# A minibinder for a Caldilineaceae glutaredoxin

The target was a glutaredoxin family protein from Caldilineaceae, or possibly one domain of it. Its binding site covered an exposed helix face and the neighboring loops.

Target sequence: MTEPTIVIYTTTLCPDCWRVKSVLAKLGMAYGEVDILKDPEGGEEMVRRSGQRHVPTLVLPDGSVLVEPDNLTLLEAIAPLLT

Starting binder, 94 residues: SLHMSPEEAYEFFRSNIRKMGEIWIELDISEELAREPAREFVEEVIDEYGETLERVLNEREEIVKLMDSPRERRKMREFLNIWLEVFEEVKAER

All structures and binding effects here were computed, and none was tested experimentally. Each step edited the incumbent, the best design so far, and was compared with it.

## Helix 2 and the rim of the site

The first step, E44V, left predicted binding unchanged. On binder helix 2, Glu44 had hydrogen-bonded to target Thr12 and formed a salt bridge with target Lys38. Valine kept only the packing against Thr12, suggesting that those polar bonds were worth little, as is common where water competes. The edit was not kept.

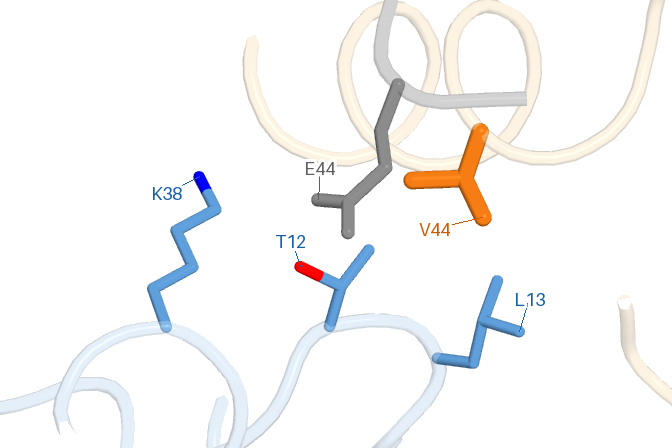
E44V near target Thr12, Leu13 and Lys38, with the old side chain gray, the new one orange and target residues blue. Throughout, dashed lines are the polar contacts of just the one model drawn; the text counts only contacts that most of the models share.

I23V+A34V+P37S+F79K ranked far lower. All four original residues, spread over binder helices 1, 2 and 4, had packed against target Trp18. The variant could not be placed reliably, so disruption of the nonpolar shell around that ring was only a plausible explanation.

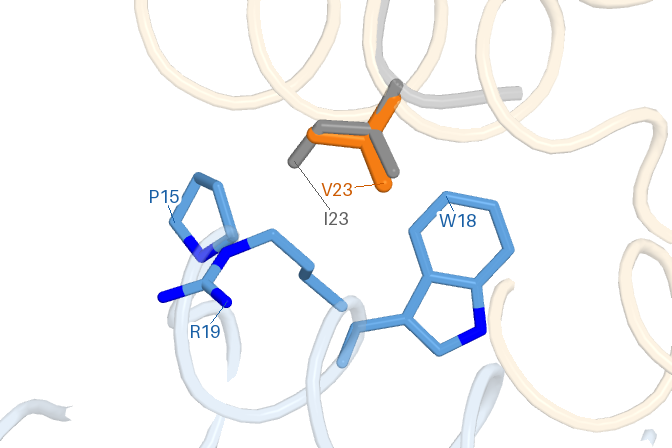
I23V near target Pro15, Trp18 and Arg19, with the variant laid onto the earlier design's pose.

With L27D, the ranking held level and the incumbent stayed. This helix 1 position kept its backbone hydrogen bond to target Lys26, which needs no particular side chain. The aspartate added a bond to target Asn71, to no evident benefit.

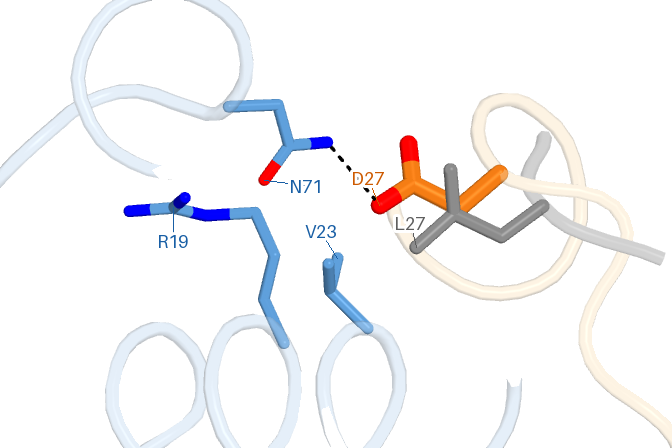
L27D with target Arg19, Val23 and Asn71.

L27H+P37S+F41L+E44D ranked worse. Binder His27 bonded to target Asn71 but lost the backbone bond to Lys26, while binder Ser37 gained a hydrogen bond to target Trp18. Binder Leu41 still packed on the target's Thr12–Leu13 loop, and Asp44 kept the salt bridge but lay near target Asp35. Charge repulsion and the lost bond may both have contributed.

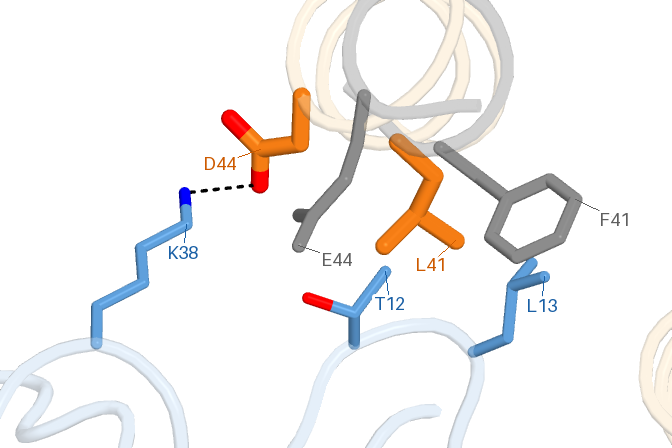
E44D and F41L with target Thr12, Leu13 and Lys38.

Predicted binding was also weaker for E40Y+F41S+E44Y+F79L. The edits removed both binder glutamates that paired with target Lys38, along with phenylalanines covering the target's Leu13 and Trp18. Lost nonpolar cover could have mattered, but the modeled arrangement was too uncertain to interpret.

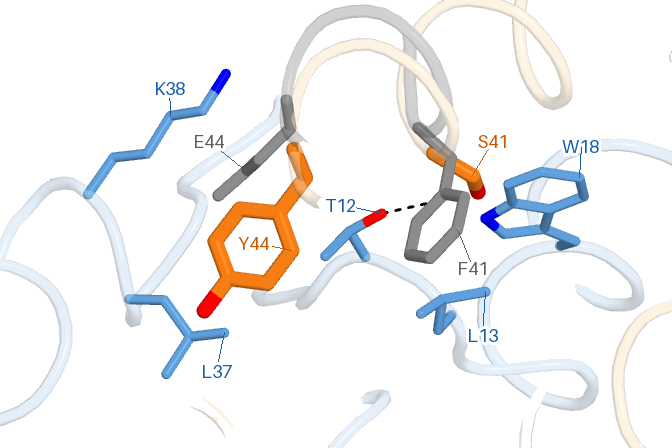
E44Y and F41S with target Thr12, Leu13, Trp18, Leu37 and Lys38.

E44T made no appreciable difference to the ranking and was dropped. Threonine gave up the glutamate's polar bonds and packed on target Leu13, which gained contact with binder Val45 but lost it with binder Phe12 and Asn16. Again, the salt bridge looked dispensable.

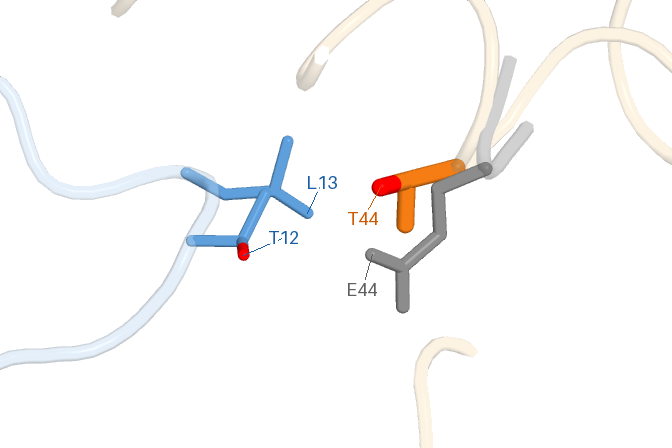
E44T with target Thr12 and Leu13, the old binder laid onto the new pose.

## Helix 1 against the target's loop and helix

M20R+I23M+L33Y+A34Q ranked about level, leaving the starting design in place. Binder Arg20 traded packing on target Pro15 for a hydrogen bond to the backbone of target Thr12. Binder Met23 and Tyr33 kept their predecessors' contacts, whereas Gln34 lost touch with target Trp18. Gains and losses may have canceled.

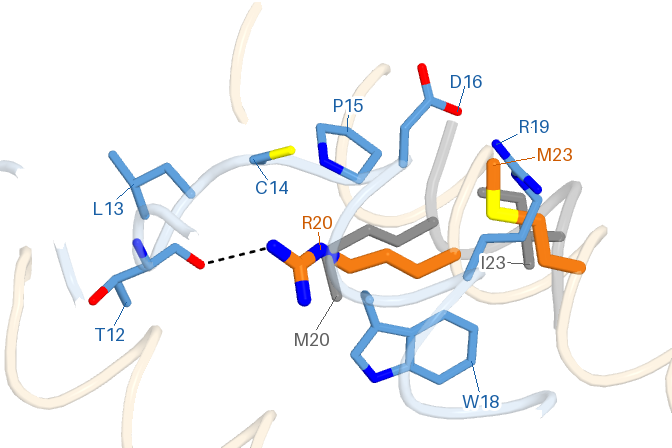
I23M and M20R with target Thr12, Leu13, Pro15, Trp18 and Arg19.

M20F was expected to enhance affinity greatly, and became the incumbent. Binder Met20 had touched target Pro15 and Trp18; phenylalanine kept both and reached Leu13 and Cys14 as well. Binder Leu2, Glu44 and Val45 also settled against target Leu13, although some other contacts with that loop lapsed. A broad, rigid ring apparently filled this nonpolar hollow better than a flexible chain.

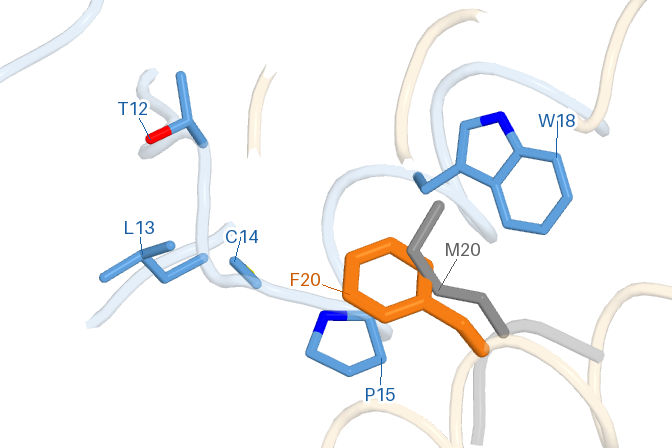
M20F with target Thr12, Leu13, Cys14, Pro15 and Trp18.

F20L ranked much lower. Leucine reached only target Pro15 and Trp18, as methionine had, and binder Leu2 and Glu44 came away from target Leu13. Hydrophobicity alone seemed insufficient without the ring's reach, and Phe20 stayed.

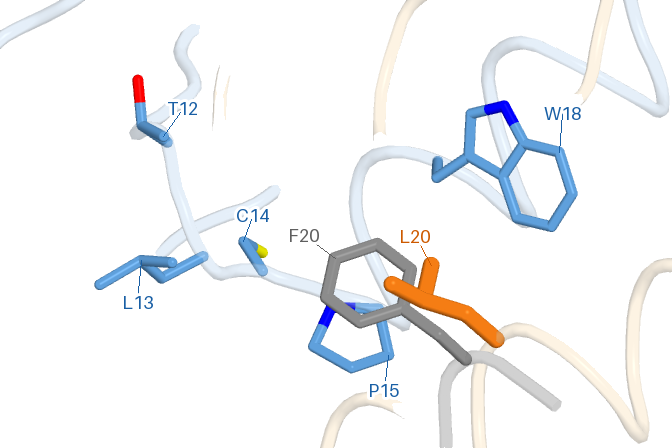
F20L with target Thr12, Leu13, Cys14, Pro15 and Trp18.

## Around the target's Trp18

Predicted binding improved with W24F, which was carried forward. Both rings at this helix 1 position touched target Trp18, but with the smaller one, binder Phe79 on helix 4 also met it. Trimming the side chain may have let its neighbors fit more comfortably.

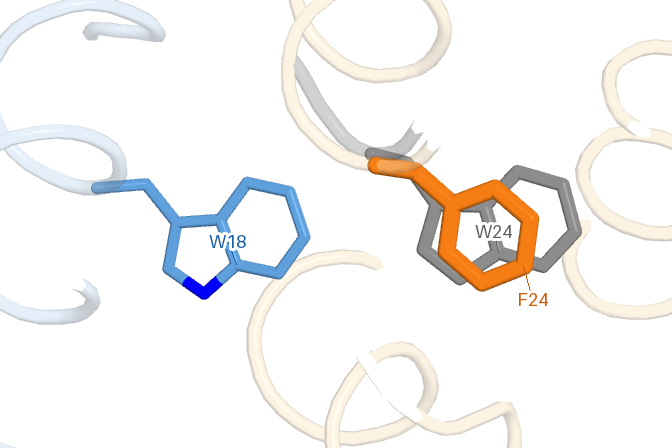
W24F beside target Trp18.

D28E+P37H+G50P+T52S ranked higher and became the incumbent. On binder helix 2, His37 retained proline's packing on target Trp18 and added a hydrogen bond to the backbone of target Thr12. Binder Asn16 gained one to the backbone of target Leu13, while binder Phe79 lost its contact. The binder's loop residue 28 only grazed target Lys26, and its helix 3 positions 50 and 52 lay off the interface. His37 was the likeliest contributor, but was never tested alone.

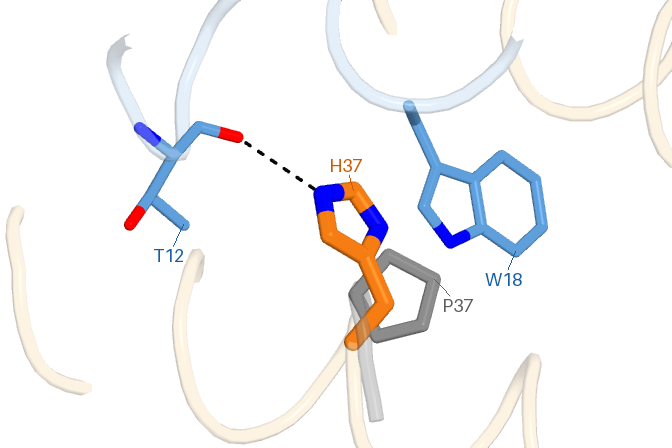
P37H with target Thr12 and Trp18.

Predicted binding fell sharply with N16E+F24L+H37W+E40D. Binder Glu16 and Trp37 still packed on the target, but both hydrogen bonds to its loop backbone disappeared, as did the binder's bond to target Lys26. Binder Leu24 lost phenylalanine's already light contact with target Trp18, and position 40 remained marginal. The missing bonds offered a reasonable explanation, though no edit was isolated.

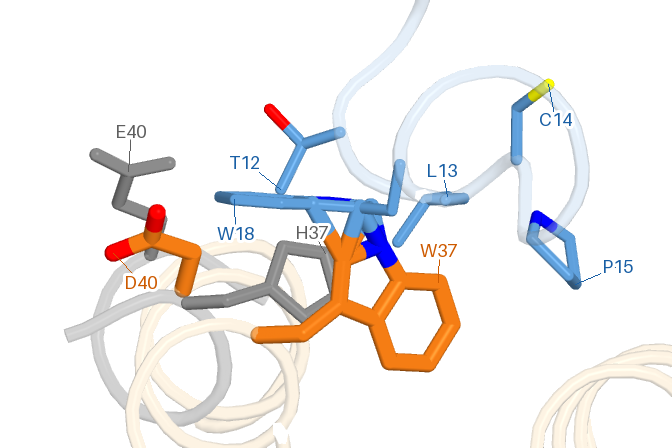
H37W and E40D with target Thr12, Leu13, Cys14, Pro15 and Trp18.

L27M left predicted binding essentially unchanged, so leucine stayed. Methionine extended the packing from target Arg19 to Ser22 and Val23 and preserved the backbone bond to Lys26. As with aspartate earlier, extra contact at this edge seemed to earn little.

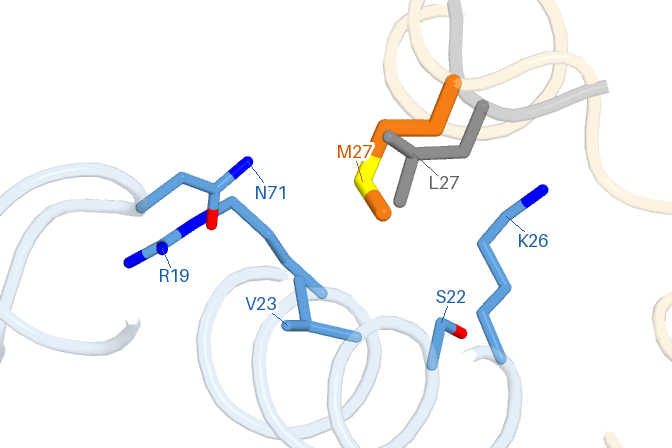
L27M with target Arg19, Ser22, Val23, Lys26 and Asn71.

A34K was expected to reduce affinity substantially. Alanine on binder helix 2 had just brushed target Trp18, and lysine found no stable partner. Elsewhere, the binder lost its hydrogen bonds to target Leu13 and Lys26 and its Ile23 packing on target Arg19, suggesting a shifted fit. Glutamine had been tolerated here in an earlier combination, so charge may have mattered more than size.

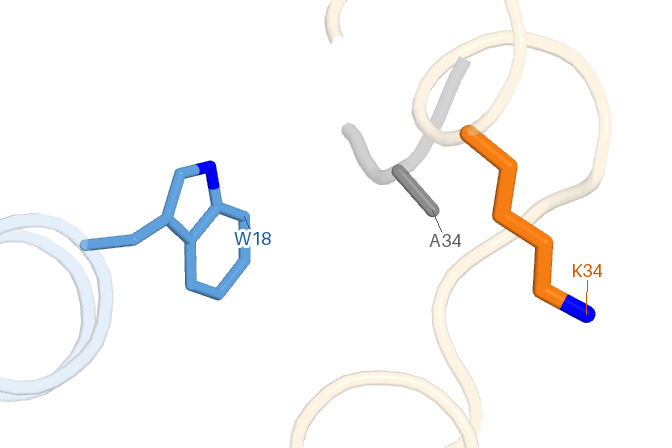
A34K beside target Trp18.

## The central hollow and its borders

N16M+F20S+I29W+E40Q ranked far worse. Binder Ser20 scarcely reached target Pro15, leaving the hollow unfilled, and neither Met16 nor His37 bonded to the target's loop backbone. New hydrogen bonds from binder Trp29 to target Ser22 and from His37 to target Trp18 did not compensate, nor did Gln40 packing on that ring. Given the F20L result, losing Phe20 was probably a major cause.

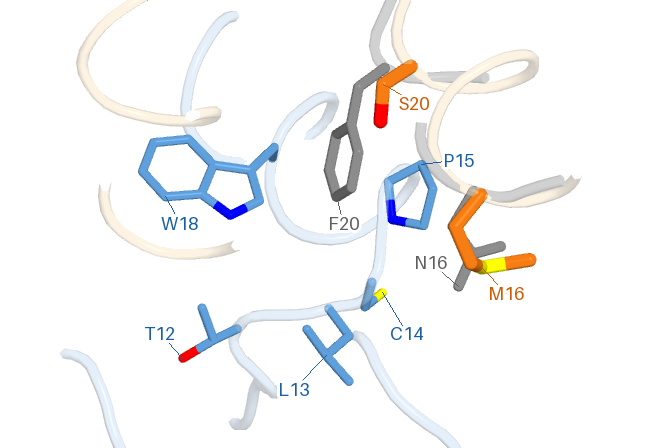
F20S and N16M with target Thr12, Leu13, Cys14, Pro15 and Trp18.

The ranking did not move appreciably with I29L, and isoleucine was retained. Both isomers packed on target Trp18 and Ser22 from the loop after binder helix 1, so the branching pattern seemed unimportant.

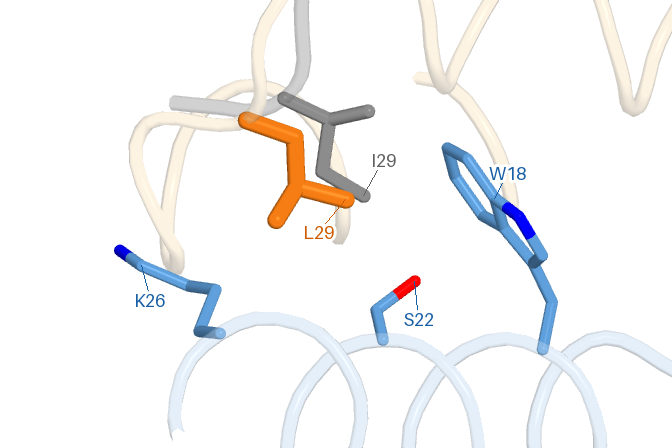
I29L with target Trp18, Ser22 and Lys26.

F12Y+F20P+E40R+F41Y gave weaker predicted binding. Binder Pro20 no longer reached target Leu13 or Cys14, and proline can also distort a helix. Binder Tyr12 loosened on target Leu13, while Tyr41 and His37 lost their hold on target Thr12. Binder Arg40 paired with target Glu33 but approached the like-charged Lys21. The poorer grip on the loop probably outweighed that new salt bridge.

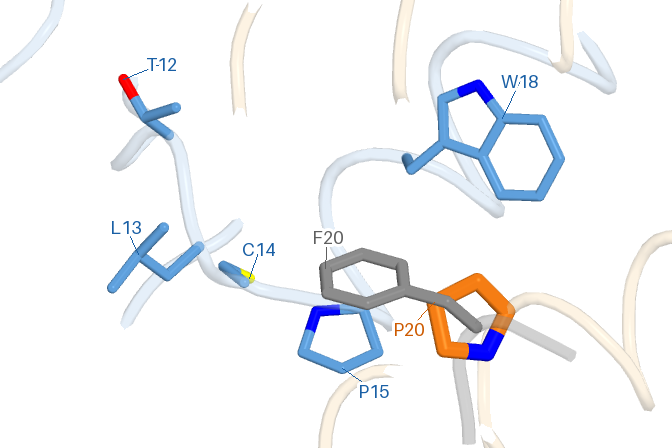
F20P with target Thr12, Leu13, Cys14, Pro15 and Trp18.

For F12M+K19R+F24I+E40D, predicted binding was greatly reduced. Binder Arg19 gained a salt bridge to target Asp16 but sat close to the target's own Arg19. Binder Met12 made only glancing contact with target Leu13, Ile24 packed on target Trp18, and Asp40 stayed peripheral. Binder His37 again lost its bond to the target backbone, though the contacts did not show which edit was responsible.

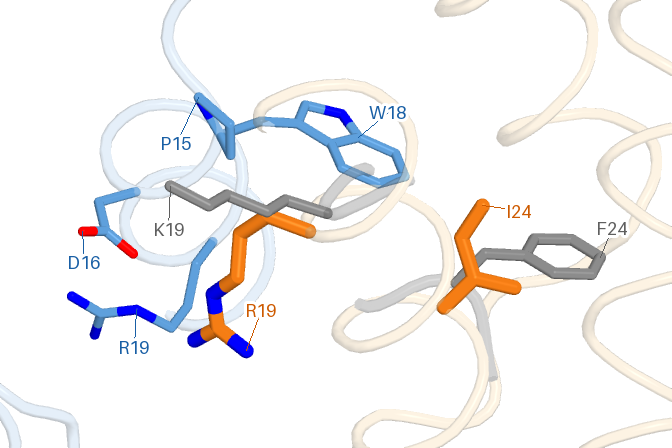
K19R and F24I with target Pro15, Asp16, Trp18 and Arg19.

## What the target wants from a binder

The best design carried M20F+W24F+D28E+P37H+G50P+T52S. It ranked far above the start, and its interface was modeled with confidence.

Final sequence: SLHMSPEEAYEFFRSNIRKFGEIFIELEISEELAREHAREFVEEVIDEYPESLERVLNEREEIVKLMDSPRERRKMREFLNIWLEVFEEVKAER

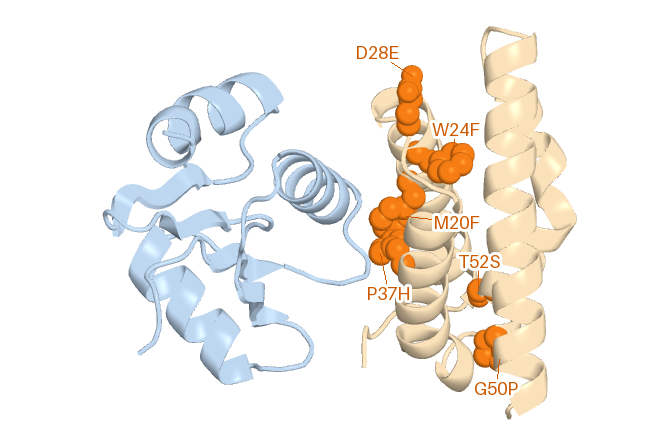
The final complex, with the target pale blue, the binder pale orange and the side chains that differ from the start as orange spheres.

The predictions favored close nonpolar packing over the target's Leu13, Cys14, Pro15 and Trp18. The clearest preference was for phenylalanine at binder position 20, which spanned that hollow, and phenylalanine also outranked tryptophan at 24. Around them, binder Leu2, Phe12, Phe41 and Val45 covered target Leu13, while Ile23 and either isoleucine or leucine at 29 flanked target Trp18.

The favored polar contacts ran from binder Asn16 and His37 to the target's loop backbone. Every later variant that lost either bond ranked lower, although each also changed in other ways. Binder positions 27 and 44 were more forgiving.

The predictions argued against shrinking binder Phe20, placing lysine at 34, stripping several nonpolar contacts from target Trp18 at once, or relying on peripheral salt bridges to make up for lost packing at the center.